User: What chemical problem does this site on a STAS domain-containing protein from Thiocapsa pose for a nanobody?

Target: MFASRQILNLELEEVDELAIIRLPDSQLTRLERDGFKTEMINIIGRGYRFFILDLSAVRFIDISALGAILSLLNTIGPNGRMVVCGLNHLLEDVFRLTNLNRVIEIQPDLAHARQALQAD

Starting nanobody: EVQLVESGGGLVQPGGSLRLSCAASGSISSDDSMAWYRQAPGKGRELVAGIGDESFTIYADSVKGRFTISRDNAKNTLYLQMNSLRPEDTAVYYCAFSFIFLEESSDLAYWGQGTLVTVSS

The predicted pose of the binder on its target:
Amino acid sequence: MFASRQILNLELEEVDELAIIRLPDSQLTRLERDGFKTEMINIIGRGYRFFILDLSAVRFIDISALGAILSLLNTIGPNGRMVVCGLNHLLEDVFRLTNLNRVIEIQPDLAHARQALQAD
Amino acid sequence: EVQLVESGGGLVQPGGSLRLSCAASGSISSDDSMAWYRQAPGKGRELVAGIGDESFTIYADSVKGRFTISRDNAKNTLYLQMNSLRPEDTAVYYCAFSFIFLEESSDLAYWGQGTLVTVSS
């Protein structure tokens, strides 16, 4: 193993059928993205129904990371639900301009994301 | 370090087509994300299209169905095929390496000099 990948330490909180995933690092780029996708696939395979992806610490993201998030939504499938929260205003603008906000459920923060999933 | 050189801009009539090219050199990988941005006079720079690994692409809603982003990894060249051009597409088009930015320009952001596209009768 070359070096520890500390920037891909996903923080997982489990509540019944809900997995809350936080990315503590400021970058979700090519180097960090591959580890993120691998860890998310492992988490999805554990049988949760609901997912919150908290991106509030993320300051830099590339286009491939957006593709990874969409791929995870497809992997979760129709019997699950994923909410993304904590987007800063620049990423919100990208989601709006590209209509990704019509495909991915977005909430302002973790508290709203929890509420949205409880109301269902 | 990465250097980006845009070309292919010009004057075109509404409904016309242009193909923009961006030659990339330096320390780049075929898996690196690349994008086209544009800036109209008096406006901010906005994302037009982006391409990531495994040919994942995104487009601004205003250009979907008219513009196609692609790249030739053997030539380290990014392309934007622009069809059915409209006057509102008039802008300086910039090639960008490795991002959608979530903050202002940073050390991770590399920009070209831009190429002007004018759509006018």

Reply: A binder must cover a hydrophobic patch, including the target's F60, I63, L66 and V94, while accommodating nearby charges of both signs: R30, R33, R59, D34 and D62. All structures and outcomes here are predictions from modelled complexes, not measurements. Numbering runs sequentially along each chain, with no antibody scheme.

User: The first step changes the binder's S to D at position 33, F to P at 99, I to N at 100 and L to A at 102. What is the consequence?

Reply: Enhanced binding is predicted, making this the incumbent. In CDR1, S33 hydrogen-bonds to the target's S64; D33 also reaches the I63 backbone. A carboxylate suits backbone amides at a helix start, perhaps offsetting repulsion from the target's D62. In CDR3, P99 remains marginal, A102 still meets F60, and N100 gives up packing against I63 and V94, while the binder's F101 settles against D62 and I63. No substitution can be credited alone.

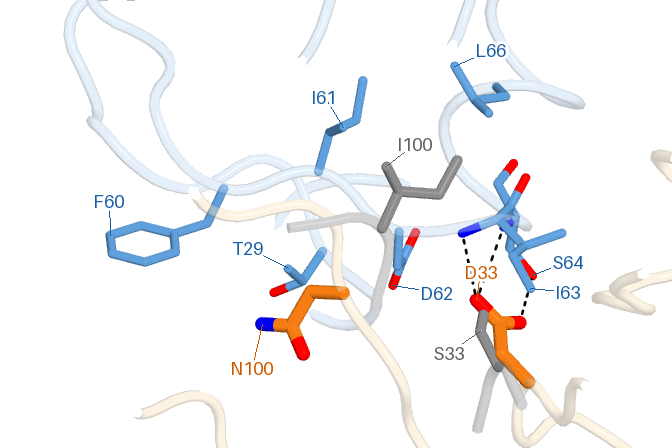
S to D at 33 and I to N at 100 near target residues F60 to S64, with old side chains gray, new ones orange and the target blue. Each close-up shows one of several predicted models, with close polar atoms joined by dashes; the text goes by what most predictions agree on, which may be fewer bonds.

User: Is E to D at position 103 likely to gain or lose affinity?

Reply: Likely neither, so the incumbent stays. The shorter CDR3 acid keeps the salt bridge to the target's R59 and the contact with N88. It adds a backbone hydrogen bond to R59, without evident benefit.

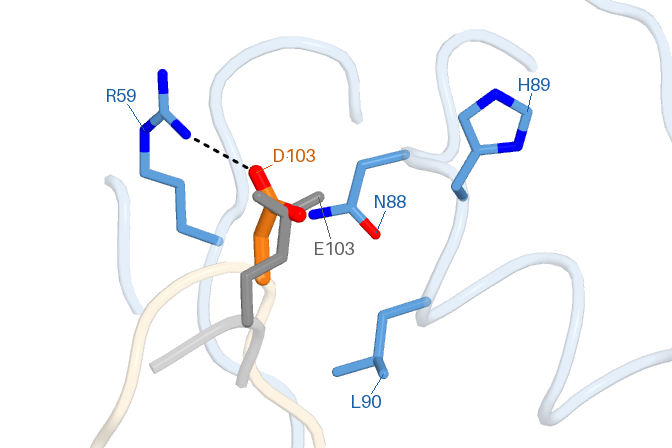
E to D at 103, beside the target's R59 and N88.

User: How do D to A at position 33, G to A at 50, I to L at 58 and Y to M at 59 compare with the incumbent?

Reply: They probably underperform it badly, and no reliable complex emerges. Alanine cannot make D33's side-chain hydrogen bonds. In the incumbent's CDR2, I58 rests against the target's I63 and T98, G50 grazes I63, and Y59 skims L97 and T98. Lost bonding or altered fit could be responsible.

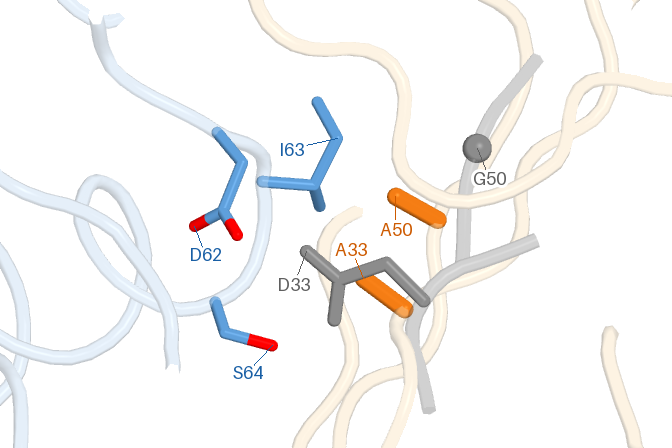
D to A at 33 and G to A at 50, with the target's D62, I63 and S64.

User: What would you anticipate from A to K at position 102?

Reply: A predicted decline. Lysine touches the target's F60 as alanine does, but the binder's E103 loses contact with N88. A long, positive side chain may sit awkwardly near the target's R59.

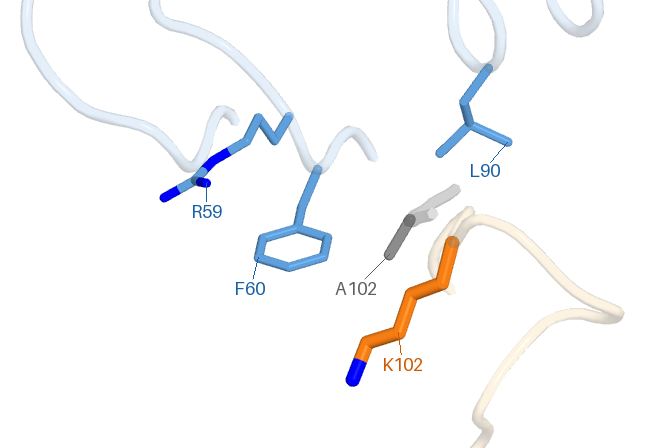
A to K at 102, near the target's R59, F60 and L90.

User: Summarise the effect of G to R at position 52 with E to D at 103.

Reply: Sharply reduced binding is predicted, with no trustworthy placement. Since D103 alone is neutral on this incumbent, suspicion falls on the arginine. G52 in CDR2 lies just against the target's I63 and S64, where there is probably little room for it.

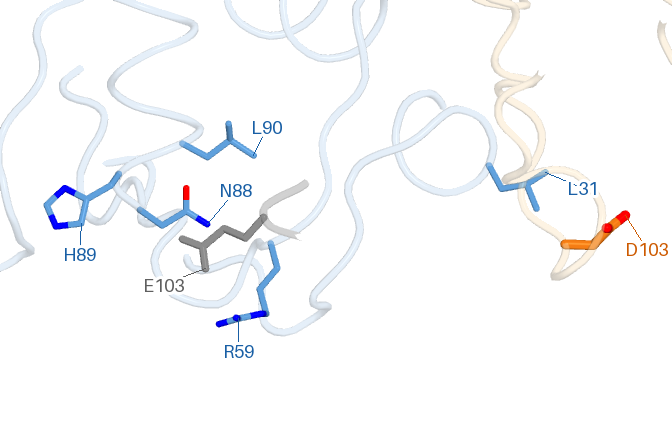
E to D at 103 near the target's R59 and N88, with the variant laid onto the earlier design's pose.

User: Does F to L at position 101 gain or lose affinity?

Reply: It is likely to gain, and becomes the incumbent. Leucine keeps phenylalanine's backbone hydrogen bond to the target's I61 and its contacts with D62, I63, L66 and V94, though not the packing against I61. The binder's N100 now bonds to the R59 backbone, and framework residues A60 and D61 rest against L97 and N99. Despite some contacts lost elsewhere, the smaller, flexible side chain seems to let the nanobody seat better.

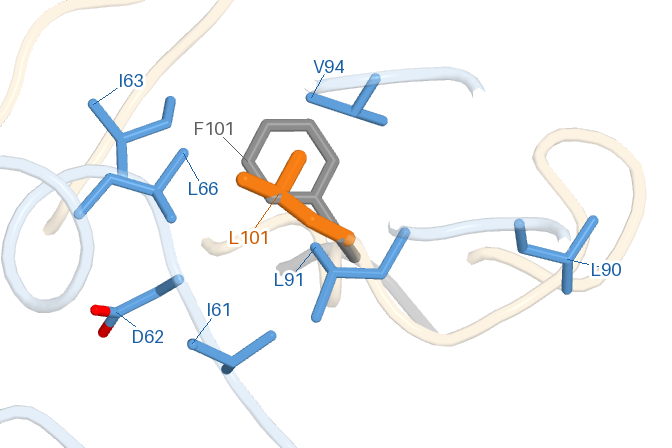
F to L at 101, among the target's I61, I63, L66 and V94.

User: Evaluate D to K at position 53.

Reply: It probably matches the incumbent, which stays. In CDR2, aspartate pairs with the target's R33; lysine pairs with D34 instead and faces R33's like charge. Both bond to S64 through their backbone, and the binder's L101 slips off V94. With opposite charges adjacent on the target, either sign apparently finds a partner.

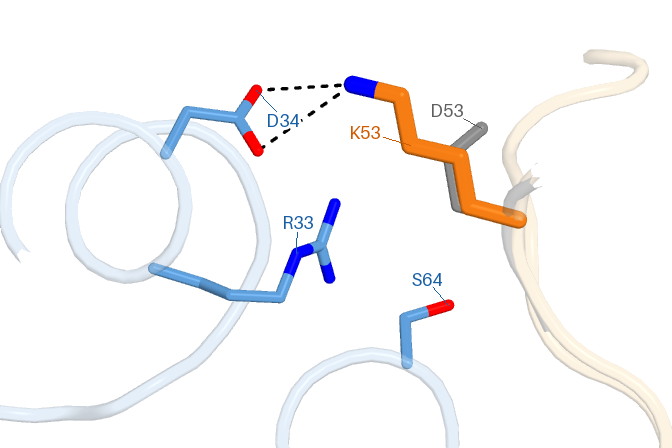
D to K at 53, with the target's R33, D34 and S64.

User: Suppose I try M to Y at position 34, G to W at 50, Y to K at 59 and A to E at 102?

Reply: Expect a steep decline, with no dependable modelled complex. In the incumbent, M34 and G50 both brush the target's I63, so large rings could crowd it. Y59 lies at the edge of L97 and T98, and A102's backbone bonds to N88. The four effects cannot be separated.

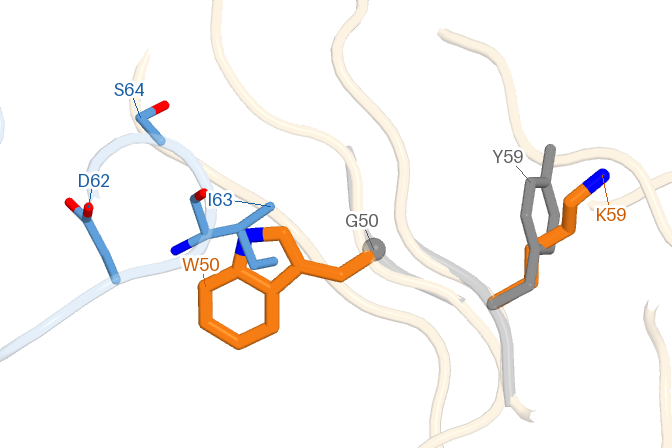
G to W at 50 and Y to K at 59, with the target's D62, I63 and S64, the variant laid onto the earlier design's pose.

User: What follows from D to V at position 32, S to N at 98, E to D at 103 and D to P at 107?

Reply: Enhanced binding is predicted, and all four carry forward. The contacts explain little: positions 32 and 107 have no lasting target partner before or after, N98 newly grazes F60, and either acid at 103 only brushes L90. The binder's L101 regains I61, while I58 leaves T98 and E104 leaves L90. Proline might help by stiffening CDR3.

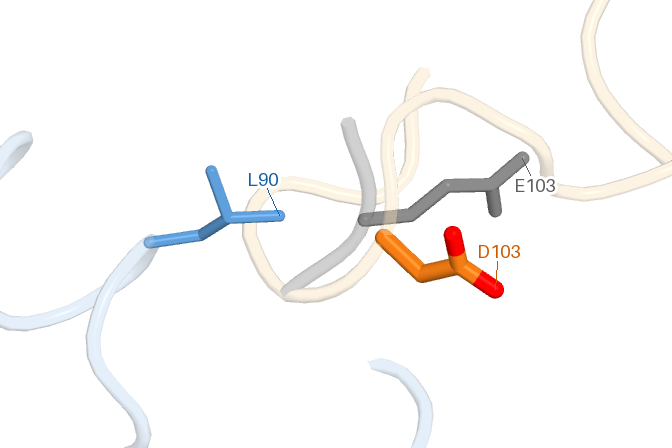
E to D at 103, beside the target's L90.

User: Assess S to G at position 55 with E to P at 104.

Reply: The pair is likely to gain affinity and becomes the incumbent. Position 55 stays off the target, and 104 only skims L90 either way. Elsewhere, the binder's E54 gains a salt bridge to R33, and D31 a backbone hydrogen bond to R30, although D53 packs less against S64. The benefit may come indirectly from loop shape, with glycine easing a CDR2 turn or proline restraining CDR3.

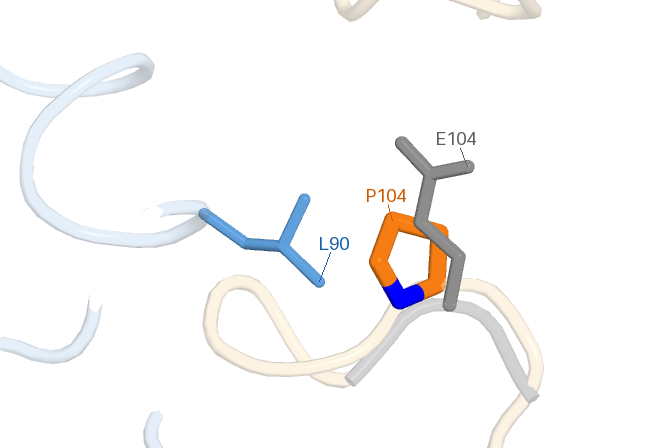
E to P at 104, beside the target's L90.

User: How do D to S at position 53, E to D at 54, Y to N at 59 and N to F at 100 compare?

Reply: They probably fall far below the incumbent. Positions 53 and 54 both lose their salt bridges to the target's R33. F100 lies against T29 and F60 but lacks asparagine's hydrogen bonds to the R59 and I61 backbone. Position 59 stays peripheral, and the binder's I58 shifts from I63 to L66. New hydrophobic contact seemingly cannot repay the polar losses.

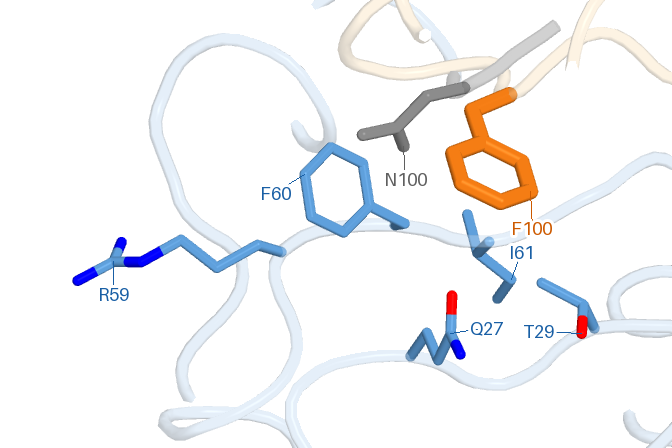
N to F at 100, near the target's T29, R59, F60 and I61.

User: What about I to Y at position 51 and P to V at 104?

Reply: A decline is predicted. Both positions remain marginal, near the target's I63 and L90 respectively. The binder's I58 gains contact with T98 and L100, but E54 loses its salt bridge to R33, perhaps because CDR2 shifts.

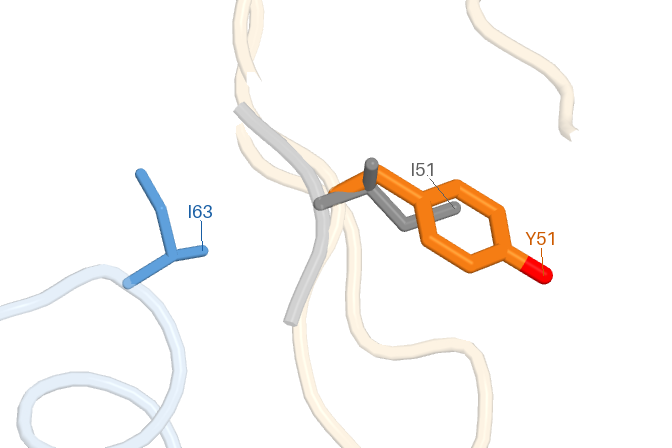
I to Y at 51, beside the target's I63.

User: Summarise V to G at position 32, G to R at 50, G to P at 52 and F to Y at 56.

Reply: Greatly reduced binding is predicted, and the complex cannot be placed with confidence. The incumbent's V32 only grazes the target's R30, but both glycines border I63, and F56 nestles among I63, L66, G67 and L70. Crowding, a distorted CDR2 or a hydroxyl in that nonpolar patch could each contribute.

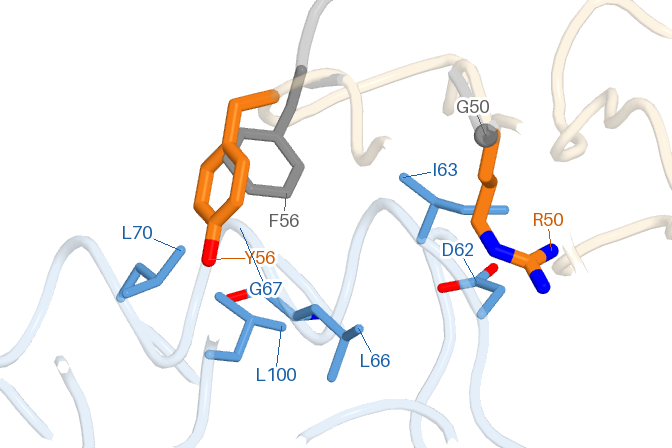
F to Y at 56 and G to R at 50 near the target's I63, L66, G67 and L70, with the variant laid onto the earlier design's pose.

User: Would G to L at position 50 with F to Y at 56 gain or lose affinity?

Reply: It is likely to lose a great deal. L50 presses on the target's I63, which glycine only brushes. Y56 keeps I63 but loses L66, G67 and L70, and the binder's D53 no longer bonds to S64. Leucine may prop the surfaces apart, or the hydroxyl may resist burial.

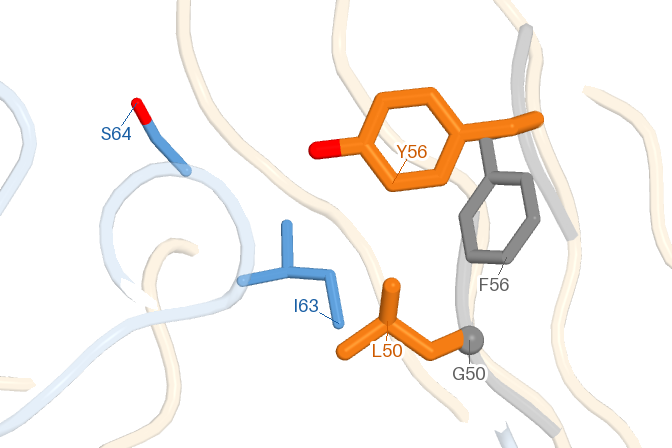
F to Y at 56 and G to L at 50 near the target's I63 and S64, with the old binder laid onto the new pose.

User: Evaluate D to N at position 33, D to M at 53, N to V at 100 and D to S at 103.

Reply: They probably underperform the incumbent by a wide margin. N33 avoids repulsion and hydrogen-bonds to the target's D62 and S64, but loses the bonds to the I63 and S64 backbone. M53 abandons R30, R33 and S64. V100 keeps F60 without asparagine's hydrogen bonds, and S103 moves from L90 to F60. Dismantling this polar network plausibly explains the fall.

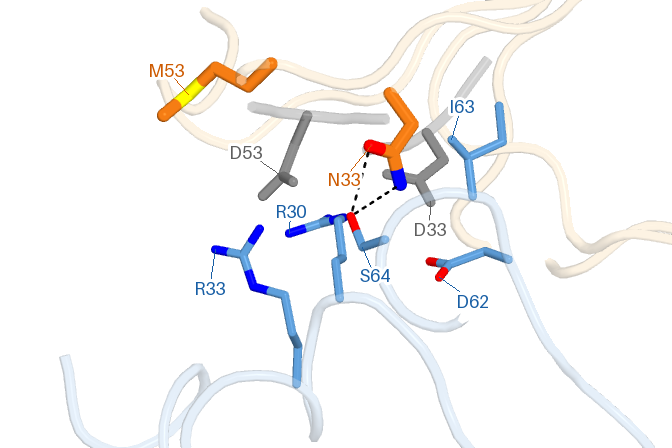
D to N at 33 and D to M at 53, with the target's R30, R33, D62, I63 and S64.

User: Which design leads overall, and what does this target want?

Reply: The incumbent from the tenth step, which combines steps one, six, nine and ten. It is predicted to bind far better than the start, with a confidently modelled interface.

Final nanobody: EVQLVESGGGLVQPGGSLRLSCAASGSISSDVDMAWYRQAPGKGRELVAGIGDEGFTIYADSVKGRFTISRDNAKNTLYLQMNSLRPEDTAVYYCAFNPNLADPSSPLAYWGQGTLVTVSS

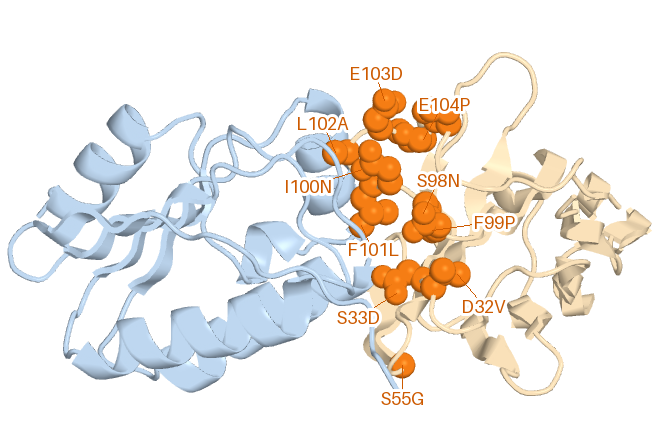
The whole final complex, with the target pale blue, the binder pale orange and side chains that differ from the start as orange spheres.

The predictions favor hydrophobic cover around the target's I63, supplied by the binder's F56, I58 and L101, with leucine preferred to phenylalanine at 101. Around this core, they favor aspartate at 33 for the I63 and S64 backbone, asparagine at 100 for the R59 and I61 backbone, and acids at 31, 53 and 54 facing R30 and R33, though lysine is tolerated at 53. The binder's L108 covers F60, while A60 and D61 engage L97 and N99.

They favor keeping glycine at 50 and 52 and alanine at 102. They disfavor added bulk there, tyrosine at 56, and trading polar anchors for hydrophobic side chains, although most of that evidence comes from combined substitutions.